# Mutating a nanobody against CheD

The target was the probable chemoreceptor glutamine deamidase CheD from Rheinheimera.

Target sequence: MVRPVAPPHVIDMFLQPGEWLIADRDCRIRTLLGSCVSFTCWHAAARIGGMTHFLLPAASAAATELAPGRYADSGLSAMLSDLEKLGLKKNQLQVKIFGGACMFSGKIAQTRQIGQQNIAAARQLIVHHGLNCVAEHVGGFHHRNLIFEVWSGQVWLKQVKND

Starting nanobody, numbered sequentially along the chain: QVQLVEYGGGSVQAGGYLRLSCVASGSSISTYIMGWYRQAPGKERELVASISIDGSTNYADSVKGRFTISRDNAKNTVYLQMNSLKPEDTAVYYCAARGRRIPVIKYWGQGTQVTVSS

Folding the sequences together gives this model.
């Protein structure tokens, strides 16, 4: 089989900014990224995956307590912890990074590089956790509509205009 | 923590109907995505119907229009109404629960046999 077949019934989920989800092979996770960044984590043997949608590189302790998924470090750490509780170790995951577009132009884009800051944070966290990052699709100037098919580990994307 | 027990299986003629129930104990199912799976001899277990926390339902194409999933959170019970049964619906039917943030199946029922004779 060249490509895993979709299950006969797919449970569709939408990942909001600041959330993370872990799902099994009957699930598909969608999200829309601008300057935000998502990690996808996929365990091939178990066909279980995780997805984050973080907005900012870092937070104060108080902000982290209220909304840990909004921040790169705390969001990734929370998702990895949930995967570990399922018996899925970090070194068994295929990781991908998406997003980090620049949503502004001109002088504002040069002074507010949130997308690039998020990409840098994500790459640093990949190294910090020793994760196997197998792909990136980051930067640019357009939103990304992502679809993570947990049965196959594939992530489909379509870049859309910023309007 | 949550235990799921299926009831209502049995043998029926093609064109007949059955209603399965999945009674949960231990904790409320109100925060779980509930699903019915089936496994025919020699086949993999497949999801045939699901009902989300908000009540939204989805079905496999092979059962659309014939099967209806519903939930009664007050009775901690999920139902599968199966109408216009066909021999290919013969399988063991399992109830399953997924959490909200970790929608990986957390609890399975023990299963109930449904046999549809031609």
């Amino acid at each position: 089989m060249v490509r895993p077949v979709a299950p006969p019934h797919v449970i569709d989920m939408f990942l909001q900014p600041g959330e993370w989800l872990i799902a099994d092979r009957d699930c598909r996770i969608r999200t829309l990224l601008g300057s935000c960044v998502s990690f996808t984590c996929w365990h091939a043997a178990a066909r279980i995956g995780g997805m984050t949608h973080f907005l900012l590189p870092a937070a104060s302790a108080a902000a982290t307590e209220l909304a840990p998924g909004r921040y790169a470090d705390s969001g990734l750490s929370a998702m990895l912890s949930d995967l570990e509780k399922l018996g899925l170790k970090k070194n068994q995951l295929q990781v991908k990074i998406f997003g980090g577009a620049c949503m502004f132009s001109g002088k504002i884009a040069q002074t507010r590089q949130i997308g690039q800051q998020n990409i840098a944070a994500a790459r640093q966290l990949i190294v910090h956790h020793g994760l196997n990052c197998v792909a990136e699709h980051v930067g640019g100037f357009h939103h990304r509509n992502l679809i993570f098919e947990v049965w196959s580990g594939q992530v489909w994307l379509k870049q859309v205009k910023n309007d | 923590q949550v235990q799921l027990v299926e009831y209502g299986g049995g043998s029926v003629q093609a064109g007949g109907y059955l209603r399965l129930s999945c009674v949960a104990s231990g904790s409320s199912i109100s925060t779980y995505i509930m699903g019915w799976y089936r496994q025919a001899p020699g086949k993999e277990r497949e999801l045939v119907a699901s009902i989300s926390i908000d009540g939204s339902t989805n079905y496999a194409d092979s059962v659309k229009g014939r099967f209806t999933i519903s939930r009664d959170n007050a009775k901690n019970t999920v139902y599968l109404q199966m109408n216009s049964l066909k021999p290919e619906d013969t399988a063991v039917y399992y109830c399953a629960a997924r959490g909200r943030r970790i929608p990986v199946i957390k609890y399975w029922g023990q299963g109930t046999q449904v046999t549809v004779s031609s």

All structures were modeled, and every statement about binding is a prediction drawn from them rather than a measurement.

## 1. Ile102Pro

Ile102, in the nanobody's CDR3 loop, lay against target Ile22 and Asp82. Proline was expected to reduce affinity relative to the starting design, which remained the baseline. The mutant could not be placed reliably, perhaps because proline constrained the loop.

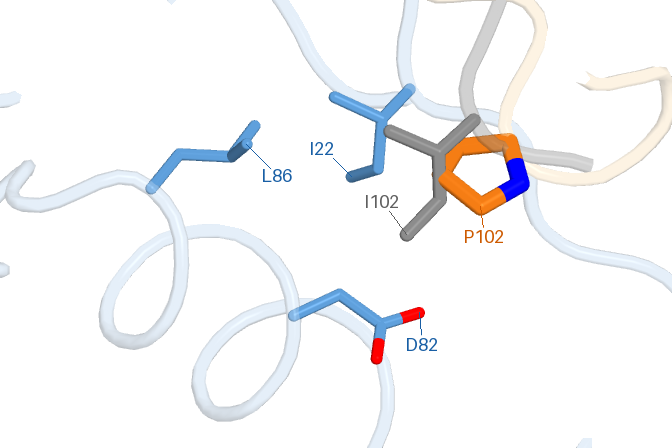
Ile102Pro, with the old side chain gray, the new one orange and target Ile22, Asp82 and Leu86 blue. Here and below, any dashes link polar atoms that lie close in one sampled model; only those that persist from model to model count as bonds in the text.

## 2. Arg101Asp

Arg101 of CDR3 rested on target Trp20 and formed a salt bridge with target Asp82. Aspartate was expected to reduce affinity greatly. No dependable complex emerged; the short acid probably lost the packing and brought an unfavorable charge near Asp82.

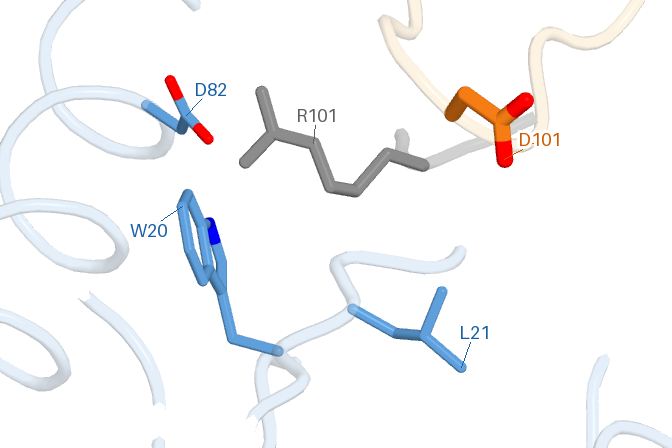
Arg101Asp overlaid on the baseline pose, with target Trp20, Leu21 and Asp82.

## 3. Ile102Tyr

Tyrosine replaced the CDR3 isoleucine that touched target Ile22 and Asp82. The expected result was reduced affinity. Tyrosine kept these contacts and hydrogen-bonded to Asp82, but binder Arg101 lost its salt bridge. The larger ring may have disturbed the loop, outweighing new packing elsewhere on target His9 and Met13.

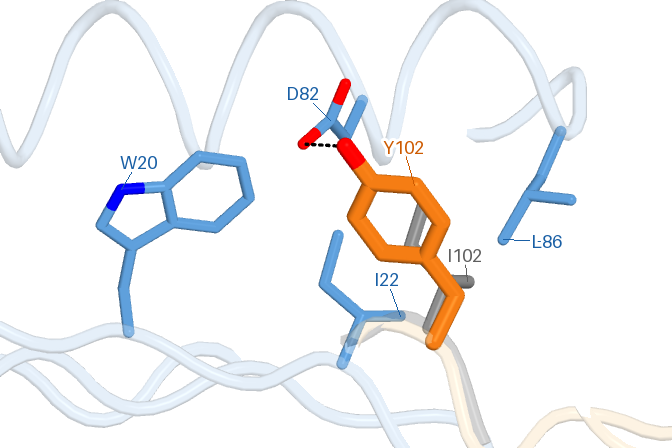
Ile102Tyr beside target Trp20, Ile22, Asp82 and Leu86.

## 4. Ser50Gln

Ser50 of CDR2 hydrogen-bonded to target His9 and touched target Ile11. Glutamine was expected to reduce affinity. Its contacts were uncertain, but it may have been too long for the space serine occupied.

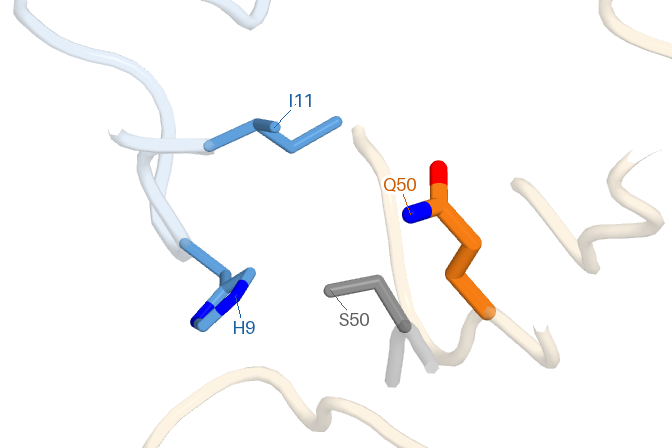
Ser50Gln with target His9 and Ile11.

## 5. Arg101Ile

Isoleucine took the place of the CDR3 arginine that engaged target Trp20 and Asp82. A large reduction in affinity was predicted, and the model found no reliable binding mode. A branched hydrocarbon apparently could not replace arginine's reach and polar tip.

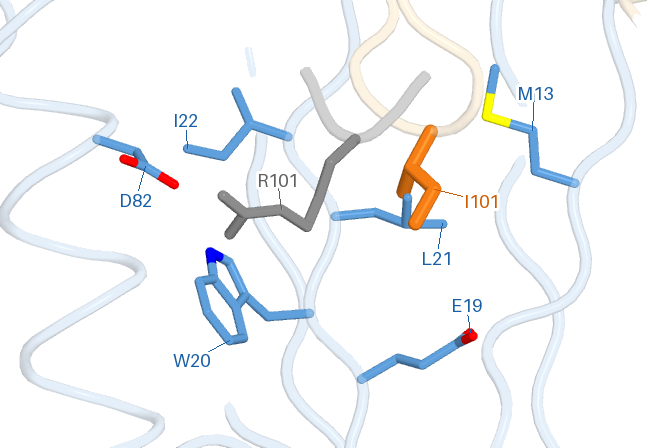
Arg101Ile overlaid on the baseline pose, near target Trp20, Ile22 and Asp82.

## 6. Ser50Asp

This mutation put an acid in place of the CDR2 serine contacting target His9 and Ile11. It was expected to reduce affinity and gave no trustworthy complex. Together with glutamine, it suggested that the site preferred a small, neutral side chain.

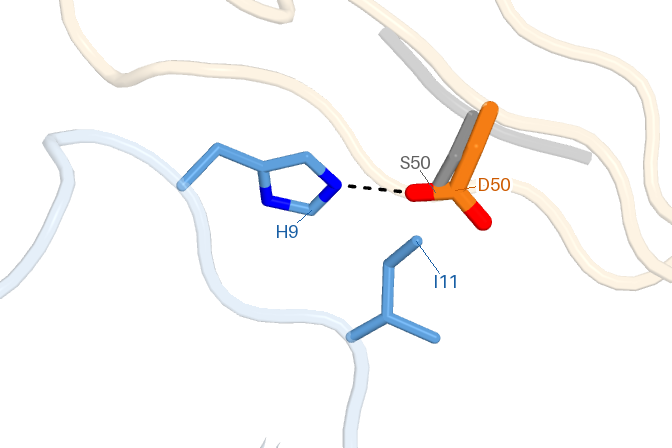
Ser50Asp with target His9 and Ile11.

## 7. Ile105Lys

Ile105 of CDR3 hydrogen-bonded through its backbone to target Asp24. Lysine was expected to reduce affinity sharply, and the mutant's placement was uncertain. A nearby acid evidently did not guarantee a benefit from positive charge; isoleucine's shape may have mattered more.

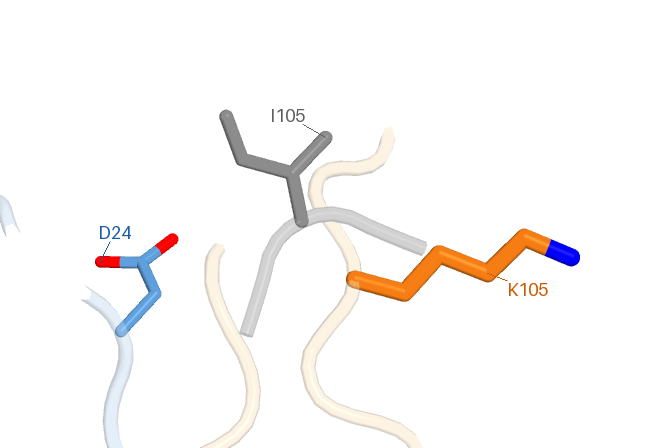
Ile105Lys beside target Asp24.

## 8. Tyr59Glu

Tyr59 of CDR2 only grazed target His9. Glutamate was expected to enhance affinity, and this mutant became the baseline. Glu59 was just as peripheral, and binder Arg101 lost its salt bridge to target Asp82, so the contacts did not explain the gain.

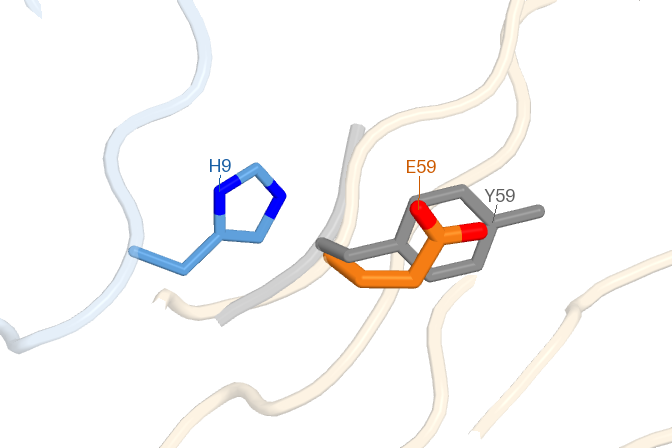
Tyr59Glu beside target His9.

## 9. Ile105Pro

Proline replaced the CDR3 isoleucine whose backbone bonded to target Asp24. Affinity was expected to fall far below that of the new baseline. The bond vanished, as did the backbone bond from binder Pro103 to Asp24 and the contact between binder Val104 and target Ile48. Proline lacks an amide hydrogen to donate, which probably loosened this whole stretch.

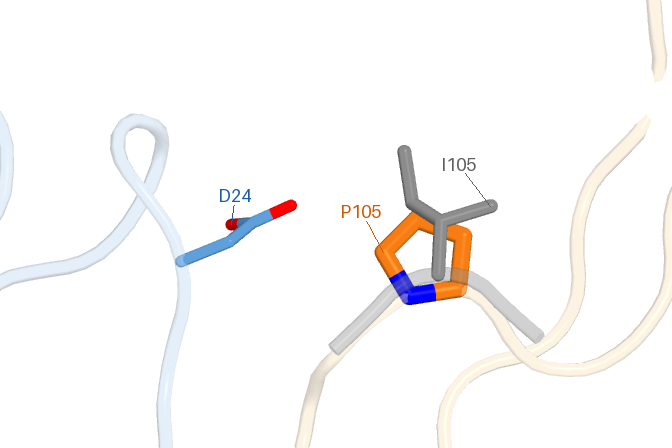
Ile105Pro beside target Asp24.

## 10. Ile105Val

This mutation shortened the same isoleucine, backbone-bonded to target Asp24, by one carbon. It was expected to enhance affinity greatly and joined Tyr59Glu in the baseline. Valine kept the bond, and no new contact at this position accounted for the gain. Unlike lysine or proline, it shares isoleucine's β-branching, so it may have supported an extended backbone with less bulk.

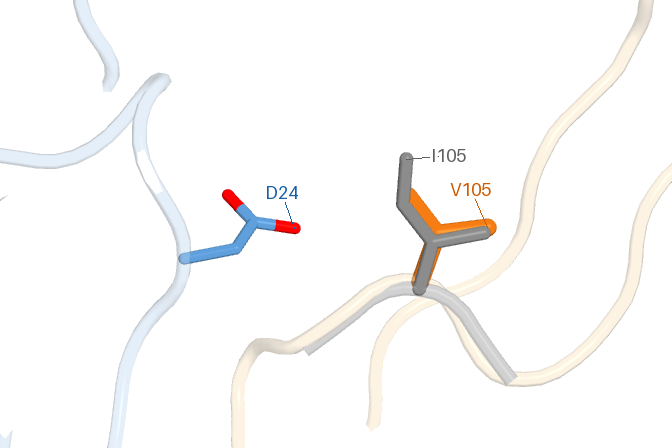
Ile105Val beside target Asp24.

## 11. Ile102Arg

Arginine was substituted for the CDR3 isoleucine lying on target Ile22 and Asp82. The mutation was expected to reduce affinity strongly. Arginine retained the packing and formed a salt bridge with Asp82, but it approached target Lys85, and binder Arg101 lost a backbone hydrogen bond to Ile22. Charge repulsion and loop distortion plausibly outweighed the new ion pair.

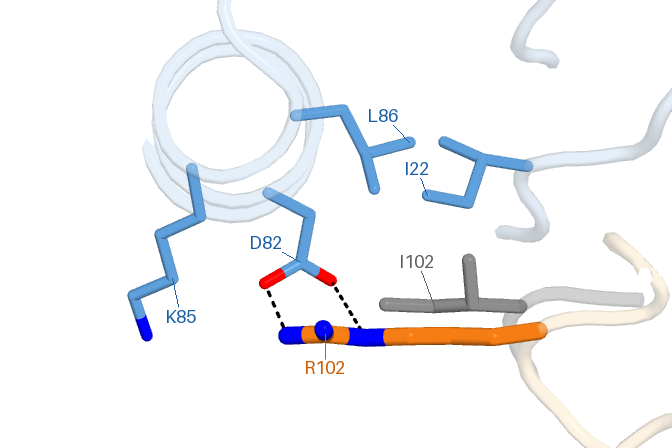
Ile102Arg among target Ile22, Asp82, Lys85 and Leu86.

## 12. Val104Trp

Val104 of CDR3 nestled among target Ile22, Ala23, Asp24 and Ile48. With tryptophan, a steep reduction in affinity was expected. No convincing arrangement was found, probably because the indole ring was too large for this mostly nonpolar niche.

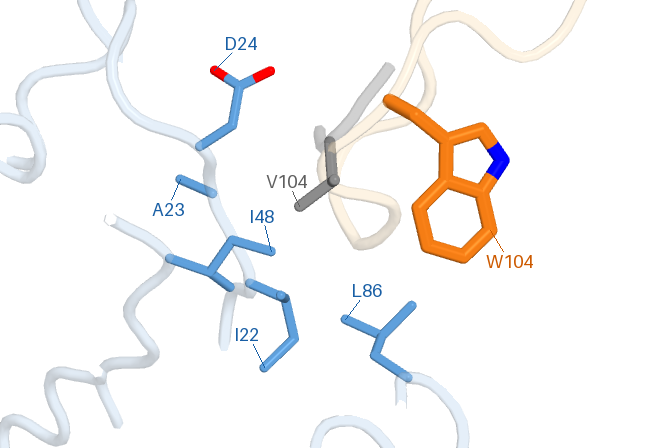
Val104Trp among target Ile22, Ala23, Asp24 and Ile48.

## 13. Val104Tyr

Tyrosine replaced the same valine between target Ile22, Ala23, Asp24 and Ile48. It too was expected to reduce affinity greatly. The ring merely brushed target Asp24 and Leu86. Framework Tyr37 and Glu46 lost hold of target Asp26 and Pro8, respectively, while binder Ile33 and Ser52 found new partners, suggesting that the bulk had shifted the whole nanobody.

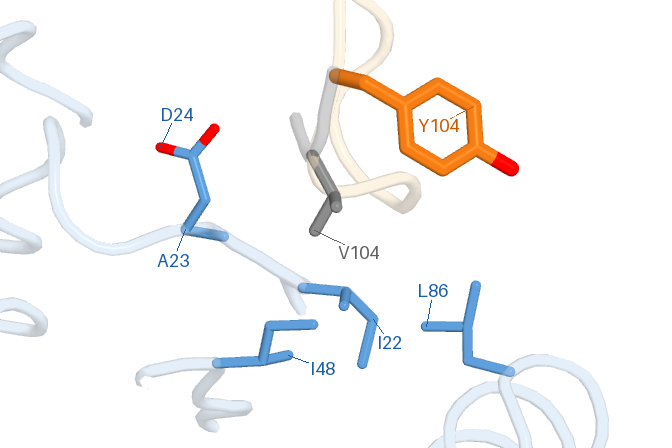
Val104Tyr with target Ile22, Asp24, Ile48 and Leu86.

## 14. Arg101Tyr

In the current baseline, binder Arg101 touched target Trp20, bonded backbone to backbone with target Ile22 and again formed the salt bridge with target Asp82. Tyrosine was expected to reduce affinity severely. The complex could not be modeled with confidence; an aromatic ring seemed a poor substitute for a flexible cation.

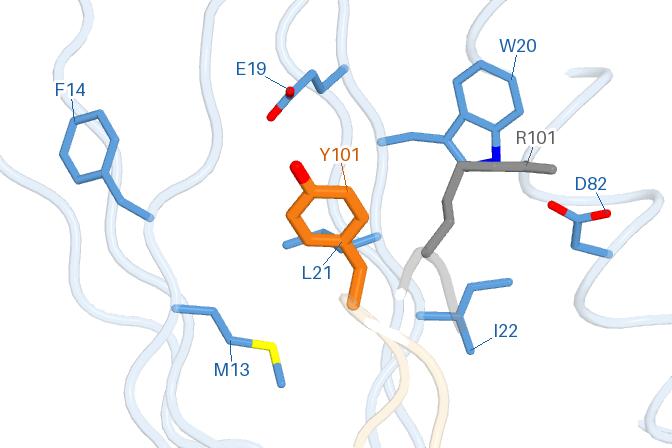
Arg101Tyr overlaid on the baseline pose, near target Trp20, Ile22 and Asp82.

## 15. Arg101Leu

Leucine replaced the CDR3 arginine spanning target Trp20, Ile22 and Asp82. Much lower affinity was again expected, with no reliable placement. Acidic, aromatic and aliphatic replacements had all fared badly, implying a need for arginine's length, charge or hydrogen bonding.

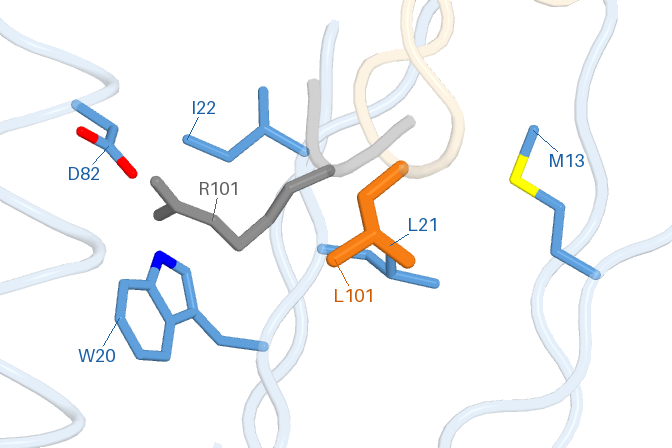
Arg101Leu overlaid on the baseline pose, near target Trp20, Ile22 and Asp82.

## 16. Pro103Ala

Pro103 of CDR3 contacted target Met13, Ile22 and Ala23, and its backbone bonded to that of target Asp24. Alanine was expected to enhance affinity and was carried into the baseline. It kept the Asp24 bond and added a backbone bond to Ile22, although neither it nor binder Val104 still packed against that residue. The amide hydrogen that proline lacked probably allowed better pairing with the target strand.

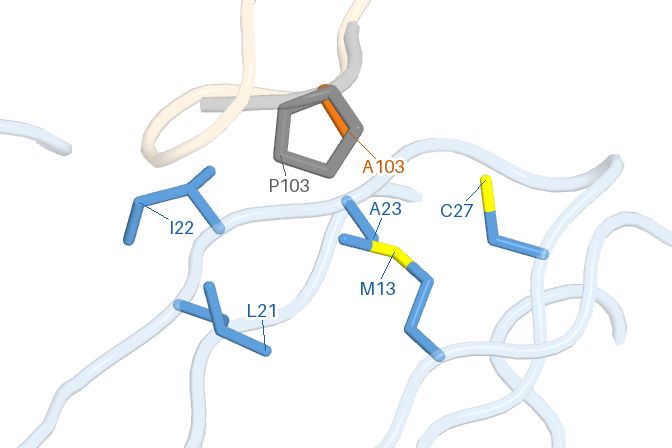
Pro103Ala with target Met13, Ile22 and Ala23.

## 17. Arg98Glu

Arg98 of CDR3 leaned on target Ile11 and formed salt bridges with target Asp24 and Asp26. Reversing its charge was expected to reduce affinity greatly, so the baseline stood. No dependable complex resulted, most likely because the aspartates repelled glutamate.

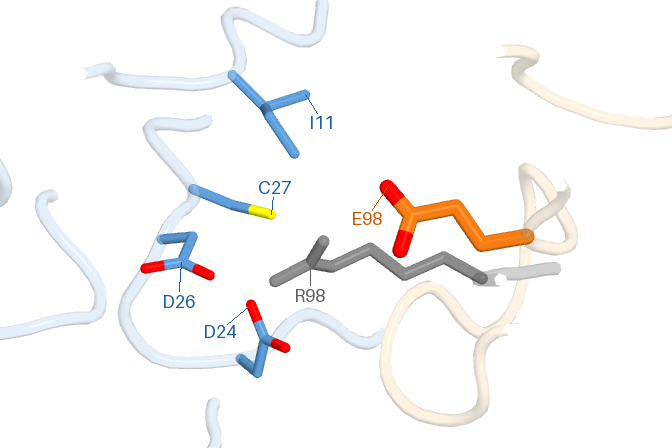
Arg98Glu with target Ile11, Asp24 and Asp26.

## What the predictions favored

The best design was Tyr59Glu + Pro103Ala + Ile105Val, with far higher predicted affinity than the starting nanobody and a confidently modeled interface.

Final sequence: QVQLVEYGGGSVQAGGYLRLSCVASGSSISTYIMGWYRQAPGKERELVASISIDGSTNEADSVKGRFTISRDNAKNTVYLQMNSLKPEDTAVYYCAARGRRIAVVKYWGQGTQVTVSS

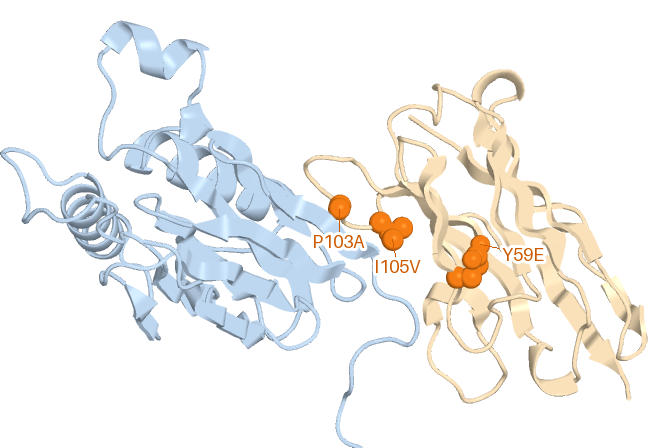
The final complex, with the target pale blue, the nanobody pale orange and the mutated side chains as orange spheres.

The predictions favored a CDR3 whose backbone paired with target Ile22 and Asp24. On the binder, this meant alanine at 103 and compact, β-branched valine at 104 and 105, with isoleucine at 102 against target Ile22 and Asp82. Arginine was preferred at binder position 98, facing target Asp24 and Asp26, and at 101. In the final model, Arg101 lay on target Trp20 and bonded to its backbone without the Asp82 salt bridge, so its value probably went beyond charge.

Outside CDR3, the models favored small, neutral Ser50 against target His9 and Ile11, and glutamate at binder position 59 for unclear reasons. Binder Tyr37, Leu47, Asn58 and Ala60 completed the interface around target Pro8, His9, Ile11 and Asp26, but were never varied.

The predictions disfavored a binder with proline at 102, 103 or 105, aromatic bulk at 102 or 104, positive charge at 102 or 105, larger side chains at 50, an acid at 98, or any of the tested replacements for Arg101.